# Editing a minibinder against Helicobacter pylori Obg

The target is the Obg domain of the GTPase Obg from Helicobacter pylori.

Target sequence: MFVDSVEIIIASGKGGPGMVSFRREKFVIKGGPDGGDGGDGGDVYFEVDNNTDTLASFRGTKHHKAKNGAPGGTRNCAGKKGEDKIIVVPPGTQVFVDDALWLDLVEPKERVLALKGGKGGLGNAHFKSATKQQPTYAQKGLEGVEKCVRLELKLI

Starting binder: SEEEKLFQKFLKIQKENVEEWDEEDLESRRDYLMDLKEKGDPEEFDEMDREVLEYVEELLEER

Modelled complex:
Amino acid sequence: MFVDSVEIIIASGKGGPGMVSFRREKFVIKGGPDGGDGGDGGDVYFEVDNNTDTLASFRGTKHHKAKNGAPGGTRNCAGKKGEDKIIVVPPGTQVFVDDALWLDLVEPKERVLALKGGKGGLGNAHFKSATKQQPTYAQKGLEGVEKCVRLELKLI
Amino acid sequence: SEEEKLFQKFLKIQKENVEEWDEEDLESRRDYLMDLKEKGDPEEFDEMDREVLEYVEELLEER
């Protein structure tokens, strides 16, 4: 029995930063805060596909990262969520973290969430209050998660 | 004027906010503002947006 094995790095996306902006009308600043939230970072999934039967592609590409969320925009426009990363593996692929079995990917076309993307930062519009009518700050987006994992596939 | 002073105050705050952004976020903001500029709608792209775009482009050139 042969076991095919490869190490890869997977990473979810960072959340985009929230925006600091202020409402304007007819070329005059008249309003309160209108900075939108950053988008969430993309998630990382594993997906089983019967049409894939080896781990060979992972030897050429070691890094698999979902995209970051976009920064928040002006005029209450939220940033777009980062595009998810879908890592396609053969049926029966096992995923290990530090020699412990983390995921056992048996069923075809099942999509399994591996890493959640970072939360997008809140824009300044969220911080308006009775005592702070013009907030000048926004939150940064939260970092994604990065893991080194080992993929194993038993060849019969 | 008081209006001009308020404009400069908020512009400075917006510039300071983006100074901490990484290159990918700055590139995303540049592309976003360039798309709005190309559309030519003054309600979606005004003088403050133009100043921020120029500043973002300046930051990207320094990196």
């Amino acid at each position: 029995m042969f076991v095919d094995s490869v190490e890869i790095i997977i990473a979810s996306g960072k959340g985009g930063p929230g925006m600091v902006s202020f409402r304007r009308e007819k070329f005059v600043i008249k309003g309160g805060p209108d900075g939108g939230d950053g988008g969430d970072g993309g998630d990382v999934y594993f997906e089983v596909d019967n049409n894939t039967d080896t781990l060979a592609s992972f030897r050429g590409t070691k890094h698999h990262k979902a995209k970051n969320g976009a920064p928040g925009g002006t005029r209450n426009c939220a940033g777009k969520k980062g595009e998810d990363k879908i890592i396609v593996v053969p049926p029966g692929t096992q995923v290990f973290v530090d020699d412990a079995l983390w995921l056992d990917l048996v069923e075809p076309k099942e999509r399994v969430l591996a890493l959640k993307g970072g939360k997008g930062g809140l824009g300044n519009a969220h911080f308006k209050s009775a005592t702070k009518q013009q907030p000048t700050y926004a939150q940064k987006g939260l970092e994604g998660v990065e893991k080194c994992v080992r993929l194993e596939l038993k060849l019969i | 004027s008081e209006e001009e002073k308020l404009f400069q105050k908020f512009l400075k705050i917006q510039k300071e906010n983006v100074e901490e952004w990484d290159e990918e976020d700055l590139e995303s903001r540049r592309d976003y503002l360039m798309d709005l500029k190309e559309k030519g709608d003054p309600e979606e792209f005004d003088e403050m947006d133009r100043e921020v775009l120029e500043y973002v482009e300046e930051l990207l050139e320094e990196r």

All structures and binding effects described here are computed predictions, not measurements.

## E24N+F45S

With the starting binder as the reference, what do Asn24 in helix 2 and Ser45 in a loop do?

Result: The mutant is expected to be a weaker binder. Glu24 hydrogen-bonds to target Asn68, which the shorter Asn24 only grazes. Ser45 loses Phe45's faint contact with target Arg75, and binder Leu6 leaves target Ile29. Either edit could be responsible.

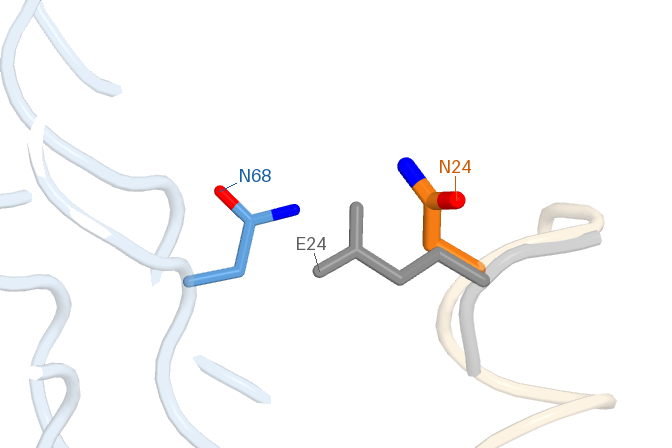
E24N beside target Asn68, with the old side chain in gray, the new one in orange and the target in blue. Each close-up shows one of several predicted models, with close polar atoms joined by dashes; the discussion ignores those that don't recur across predictions.

## K5E+D31E

What happens with glutamates at position 5 in helix 1 and position 31 in helix 2?

Result: Predicted binding is essentially unchanged. Neither position holds a lasting contact with the target before or after, which probably explains why even a charge reversal is tolerated. The starting binder remains the reference.

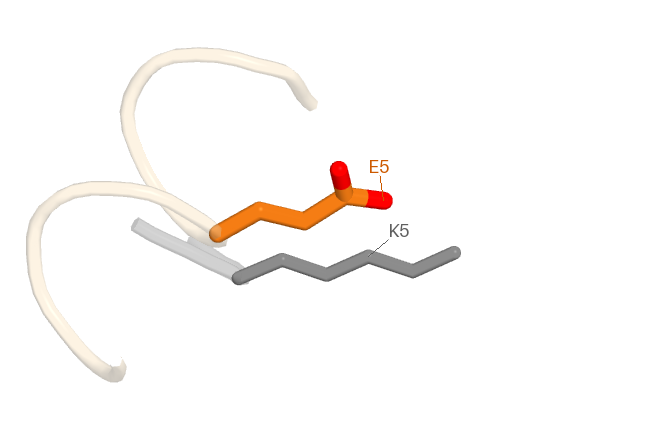
K5E, with no target residue near enough to be drawn.

## Q14E+S28W

How does the binder fare with an acid in helix 1 and a large aromatic ring in helix 2?

Result: The pair is predicted to boost binding and becomes the reference. Gln14 rests against target Ser21, whereas Glu14 forms a salt bridge with target Arg24. Trp28 extends Ser28's contact with target Pro71 to neighbouring Ala70, a nonpolar patch suited to a broad ring. Either gain may outweigh the contacts lost elsewhere with target Asn68, Gly73 and Arg75.

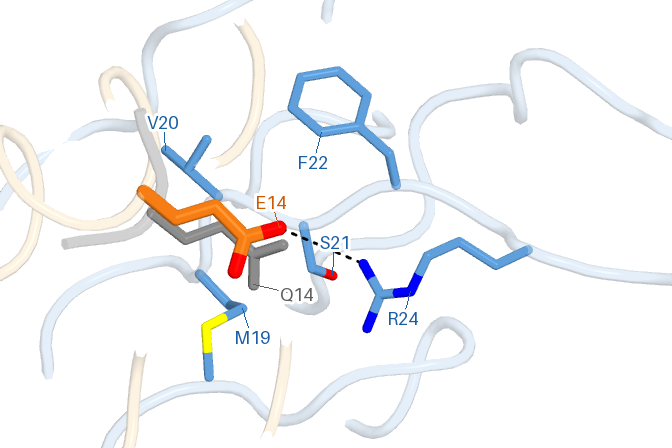
Q14E among target Met19, Val20, Ser21, Phe22 and Arg24.

## F10L+E14K+W28L

What if two aromatic residues become leucine and position 14 turns positive?

Result: This mutant is expected to be a much weaker binder. Lys14 gives up the salt bridge to target Arg24, which may now repel it, and merely brushes target Val20. Leu10 keeps target Phe22 and adds Lys30, while Leu28 still covers target Ala70 and Pro71. The binder also shifts on the target, making and breaking other contacts, so the charge reversal cannot be singled out.

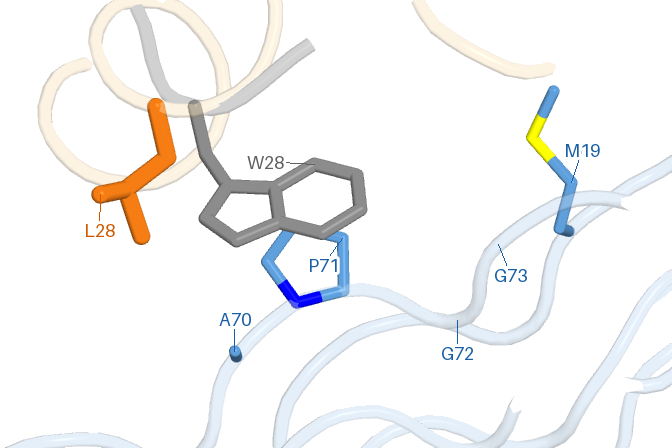
W28L near target Met19, Ala70, Pro71, Gly72 and Gly73.

## F10Y+W21M+D22W

What follows from adding a hydroxyl to Phe10 and altering the loop after helix 1?

Result: The edits are predicted to diminish binding sharply. In the reference, Phe10 meets target Phe22, Trp21 lies against target Pro17, Met19 and Pro71, and Asp22 pairs with target Lys14. The mutant cannot be placed reliably, so its contacts are unknown. Removing the ring at 21 and the charge at 22 is a plausible cause.

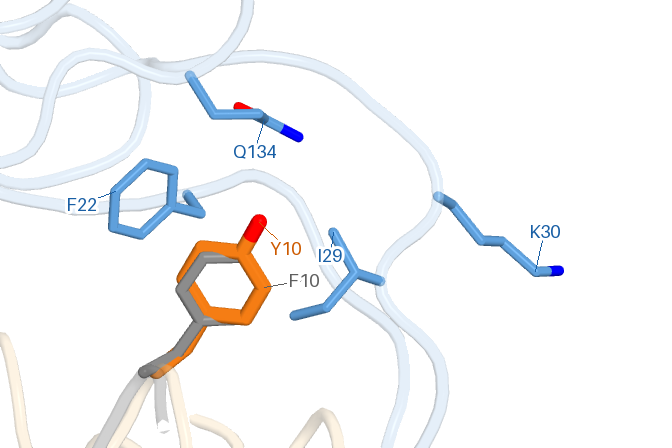
F10Y with target Phe22, Ile29, Lys30 and Gln134.

## F10Y+I13H

How does Tyr10 do alongside a histidine one turn further along helix 1?

Result: The mutant is expected to bind about as well as the reference and is not kept. Tyr10 retains target Phe22 and also reaches Ile29, while His13 takes over Ile13's contact with target Thr136. Binder Glu14 and Asn17 gain contacts too, without evident benefit. This tolerance of Tyr10 points to the loop edits as the previous mutant's problem.

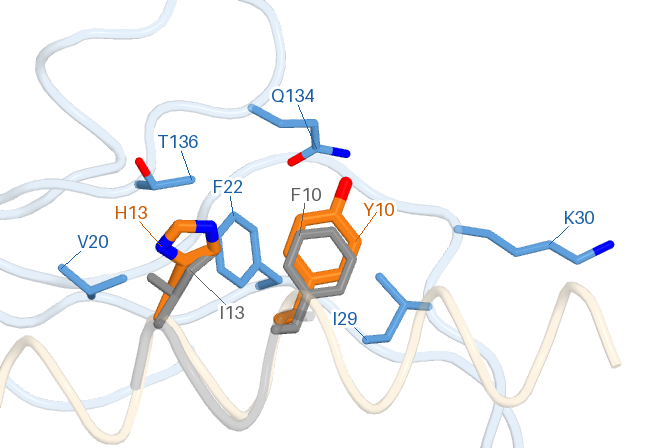
F10Y+I13H near target Val20, Phe22, Ile29, Gln134 and Thr136.

## W21I+D25N

What is the effect of a branched side chain at loop position 21 and a neutral amide in helix 2?

Result: This combination is expected to hurt badly. Ile21 fails to hold target Pro17, Met19 and Pro71 as Trp21 does. Asn25 still touches both prolines but lacks the charge for a salt bridge with target Lys14, and binder Asp22 loses its bridge to that lysine too. Both the lost nonpolar contact and the lost charge pairing may contribute.

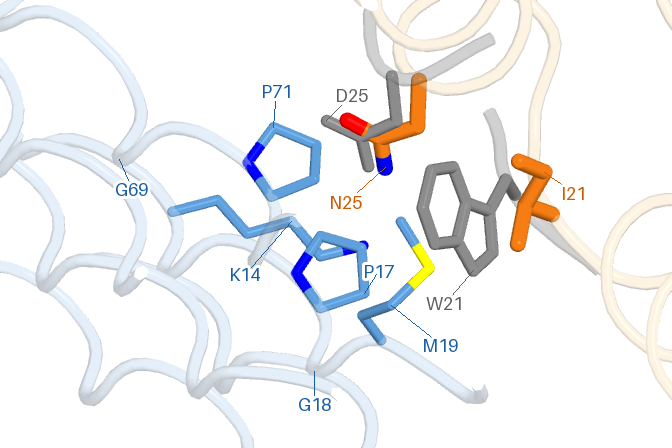
W21I+D25N with target Lys14, Pro17, Met19 and Pro71.

## F10Y+E24D+R29H

What happens when Tyr10 comes with two shorter side chains in helix 2?

Result: The mutant is expected to be a stronger binder, and all three edits carry forward. Tyr10 again adds target Ile29, His29 keeps Arg29's contact with target Met19, and Asp24 drops the hydrogen bond to target Asn68, which therefore looks dispensable. Elsewhere, Glu14 gains target Ser21, and Tyr32 gains target Gly73 and Cys77. No single edit can take the credit.

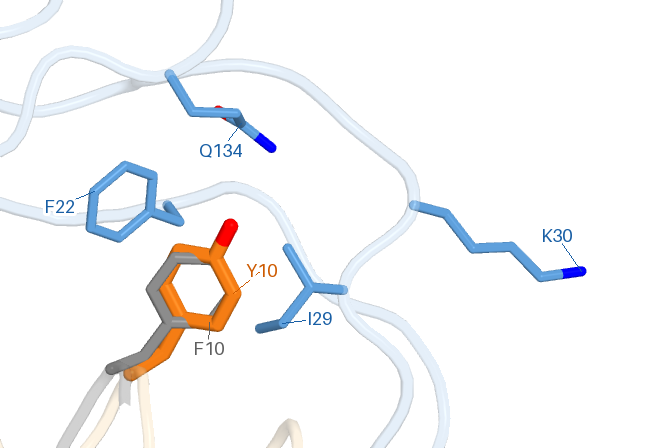
F10Y beside target Phe22, Ile29, Lys30 and Gln134.

## F7M+I13H

What do methionine at 7 and histidine at 13, both in helix 1, change?

Result: Predicted binding stays level, so the reference stands. Met7 lets go of target Phe27, suggesting that Phe7's contact there matters little. His13 sits against target Thr136 as isoleucine does, and binder Glu14 adds contact with target Phe22.

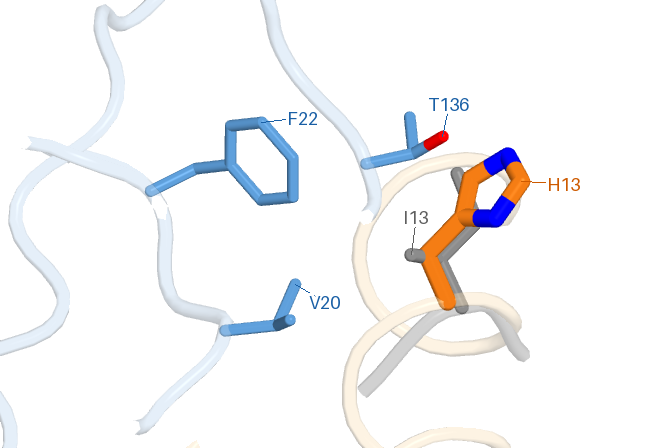
I13H with target Val20, Phe22 and Thr136.

## Y32F+E44D

How does the binder respond to removing a hydroxyl in helix 2 and shortening a loop acid?

Result: The edits are expected to neither help nor hurt, and are left behind. Phe32 loses Tyr32's hydrogen bonds to target Thr74, but its ring lies along target Gly73, Thr74 and Cys77, which may be enough. Asp44 turns a marginal contact with target Arg75 into a hydrogen bond from its own backbone, while binder Asp46 loses its salt bridge there.

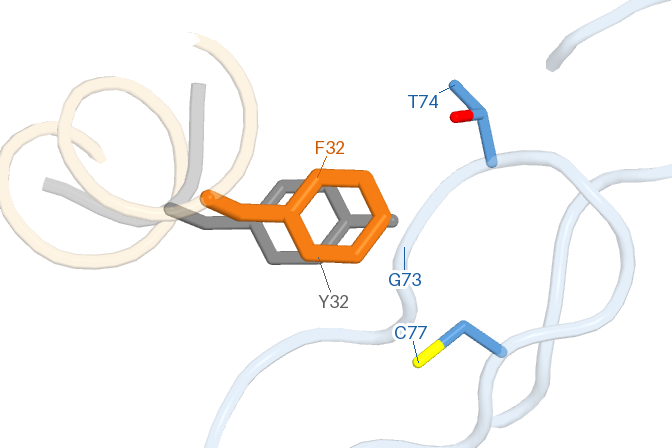
Y32F against target Gly73, Thr74 and Cys77.

## Y10M+E14D

What if helix 1 carries a flexible methionine at 10 and a shorter acid at 14?

Result: The pair is predicted to diminish binding greatly. Met10 holds target Phe22 but not Ile29. Asp14 preserves the salt bridge with target Arg24, yet loses Glu14's contact with target Ser21 and its hydrogen bond to the target Phe22 backbone. The charge pair alone is apparently insufficient: reach at 14, the ring at 10 or both seem to matter.

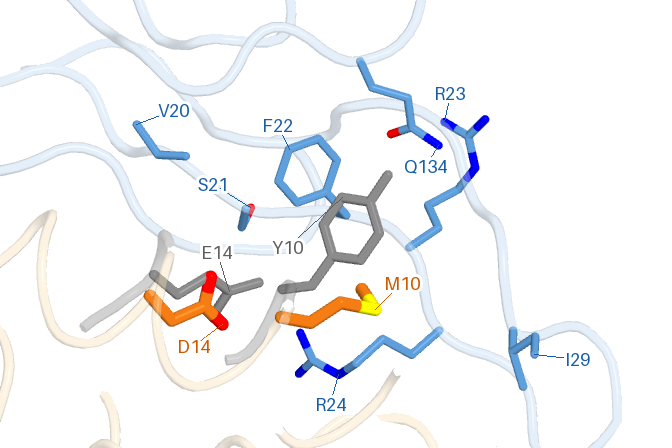
Y10M+E14D near target Ser21, Phe22, Arg24 and Ile29.

## I13H+W21F

How does His13 fare with a smaller aromatic ring at loop position 21?

Result: These edits are expected to help, and the mutant becomes the reference. Phe21 keeps tryptophan's contacts with target Pro17, Met19 and Pro71, and His13 keeps target Thr136. Binder Asn17 gains a hydrogen bond to the target Gly18 backbone and contact with target Met19, while Glu14 settles against target Phe22. Because I13H appears in two neutral mutants, W21F is the likelier cause, perhaps by letting its neighbours fit more closely.

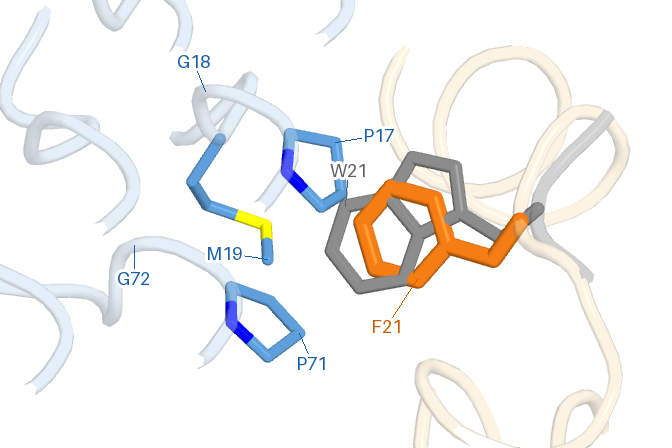
W21F among target Pro17, Gly18, Met19, Pro71 and Gly72.

## H13I+E14Q

What comes of restoring the starting residues at 13 and 14 in helix 1?

Result: Little change in binding is predicted, and the reference is retained. Ile13 touches target Phe22 as well as Thr136. Gln14 keeps the hydrogen bond to the target Phe22 backbone and adds another to target Arg24, although binder Asn17 loses its recent gains. Glutamine matches glutamate in length, which suggests that reach counts for more than negative charge here.

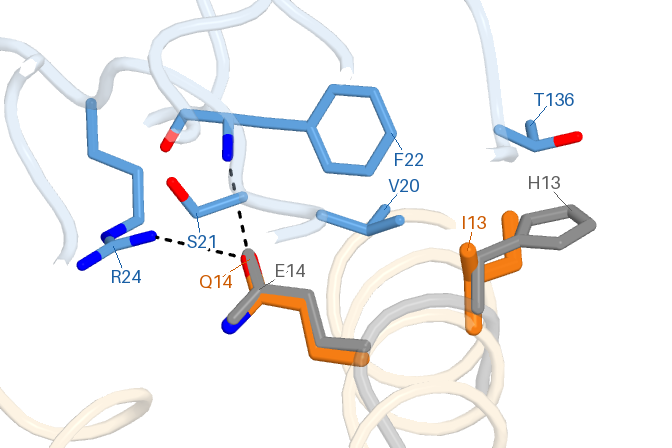
H13I+E14Q with target Val20, Ser21, Phe22, Arg24 and Thr136.

## W28S+H29M

What do serine and methionine do at these adjacent helix 2 positions?

Result: The mutant is expected to be a comparable binder and is not adopted. Ser28 retains target Pro71 but loses Ala70, Met29 replaces histidine against target Met19, and binder Phe21 slips off that methionine. The large ring at 28 appears optional, unless Met29 compensates for its loss.

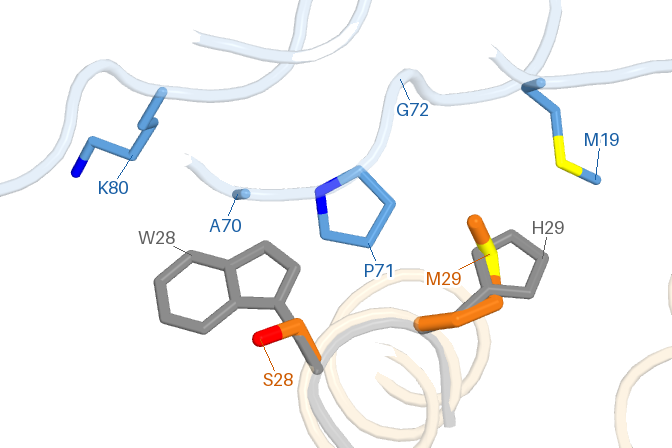
W28S+H29M near target Met19, Ala70, Pro71, Gly72 and Lys80.

## H13I+W28G+Y32E

What if Ile13 returns while two helix 2 rings give way to glycine and glutamate?

Result: Together they are predicted to diminish binding. Gly28 has no side chain to cover target Ala70 and Pro71, and may loosen the helix. Glu32 loses the hydrogen bonds to target Thr74 and only skims target Gly72, Gly73 and Cys77. Ile13 keeps target Thr136, while binder Glu14 and Asn17 shed contacts. Since H13I is tolerated alongside E14Q, the helix 2 edits are the likelier cause.

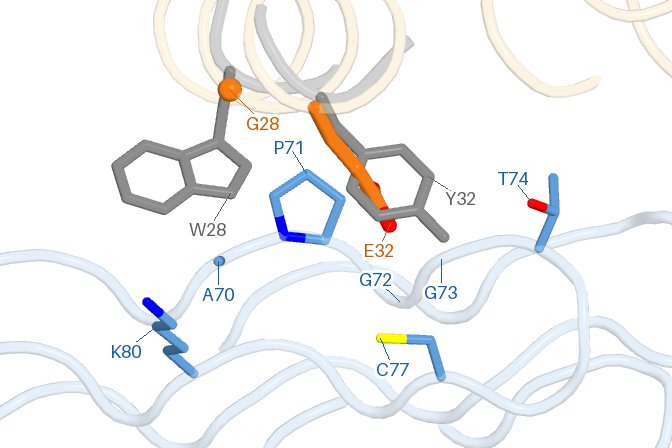
W28G+Y32E with target Ala70, Pro71, Gly73, Thr74 and Cys77.

## Y10K+H29Y

How does the binder fare with lysine at 10 in helix 1 and tyrosine at 29 in helix 2?

Result: A weaker binder is expected. Lys10 stays against target Phe22 and hydrogen-bonds to the target Gly31 backbone, but gives up target Ile29 and Gln134. Tyr29 maintains contact with target Met19, while binder Asn17 and Met48 lose contacts. The missing ring at 10 may explain the result, though the added bulk at 29 could contribute.

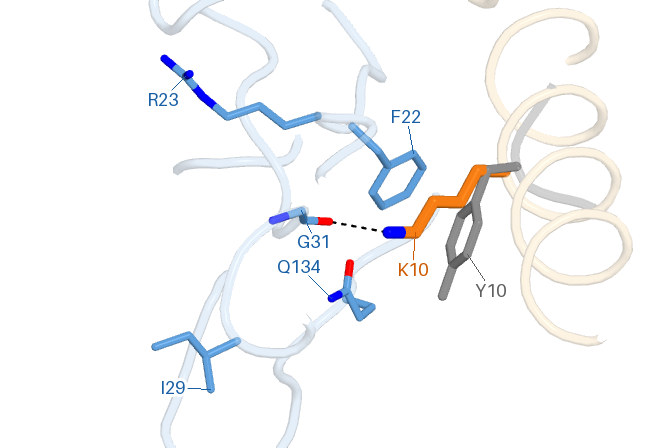
Y10K among target Phe22, Arg23, Ile29, Gly31 and Gln134.

## F10Y+I13H+Q14E+W21F+E24D+S28W+R29H: the final design

The best design overall is the reference established by I13H+W21F. It is expected to be a much stronger binder than the starting design, and its interface is modelled with confidence.

Final sequence: SEEEKLFQKYLKHEKENVEEFDEDDLEWHRDYLMDLKEKGDPEEFDEMDREVLEYVEELLEER

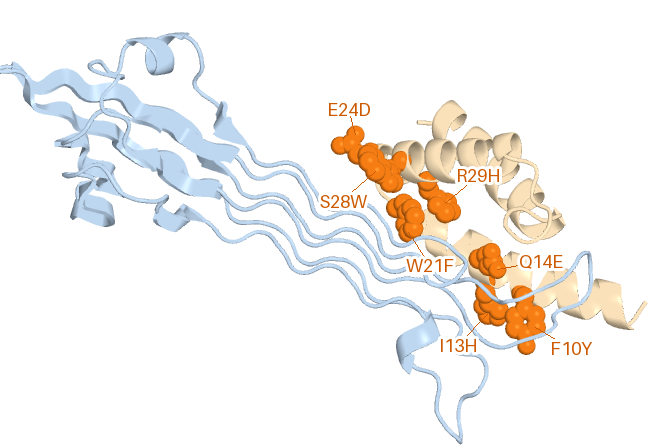
The whole final complex, with the target in pale blue, the binder in pale orange and side chains that differ from the start as orange spheres.

## What this target wants from a binder

The site consists of target loops offering nonpolar patches, exposed backbone and positive charges. Every mutant combines edits, so preferences at single positions are inferences.

The predictions favor an aromatic ring at binder position 21, with phenylalanine in the best design, against target Pro17, Met19 and Pro71. They favor another ring at 10 against target Phe22, where tyrosine also reaches Ile29. Position 14 suits glutamate or glutamine, both long enough to hydrogen-bond to the target Phe22 backbone, and position 32 suits tyrosine or phenylalanine beside target Gly73 and Thr74.

Around these positions, the best model pairs binder Asp22 and Asp25 with target Lys14, and binder Asp46 and Asp49 with target Arg75. Binder Asn17 hydrogen-bonds to the backbone of target Gly18 and Val20. Binder positions 5, 7, 13 and 31 appear more forgiving, as do 28 and 29 within limits.

The predictions argue against replacing the rings at 10 or 21 with nonaromatic side chains, making 14 shorter or positive, removing the acids facing target Lys14, and combining glycine at 28 with glutamate at 32.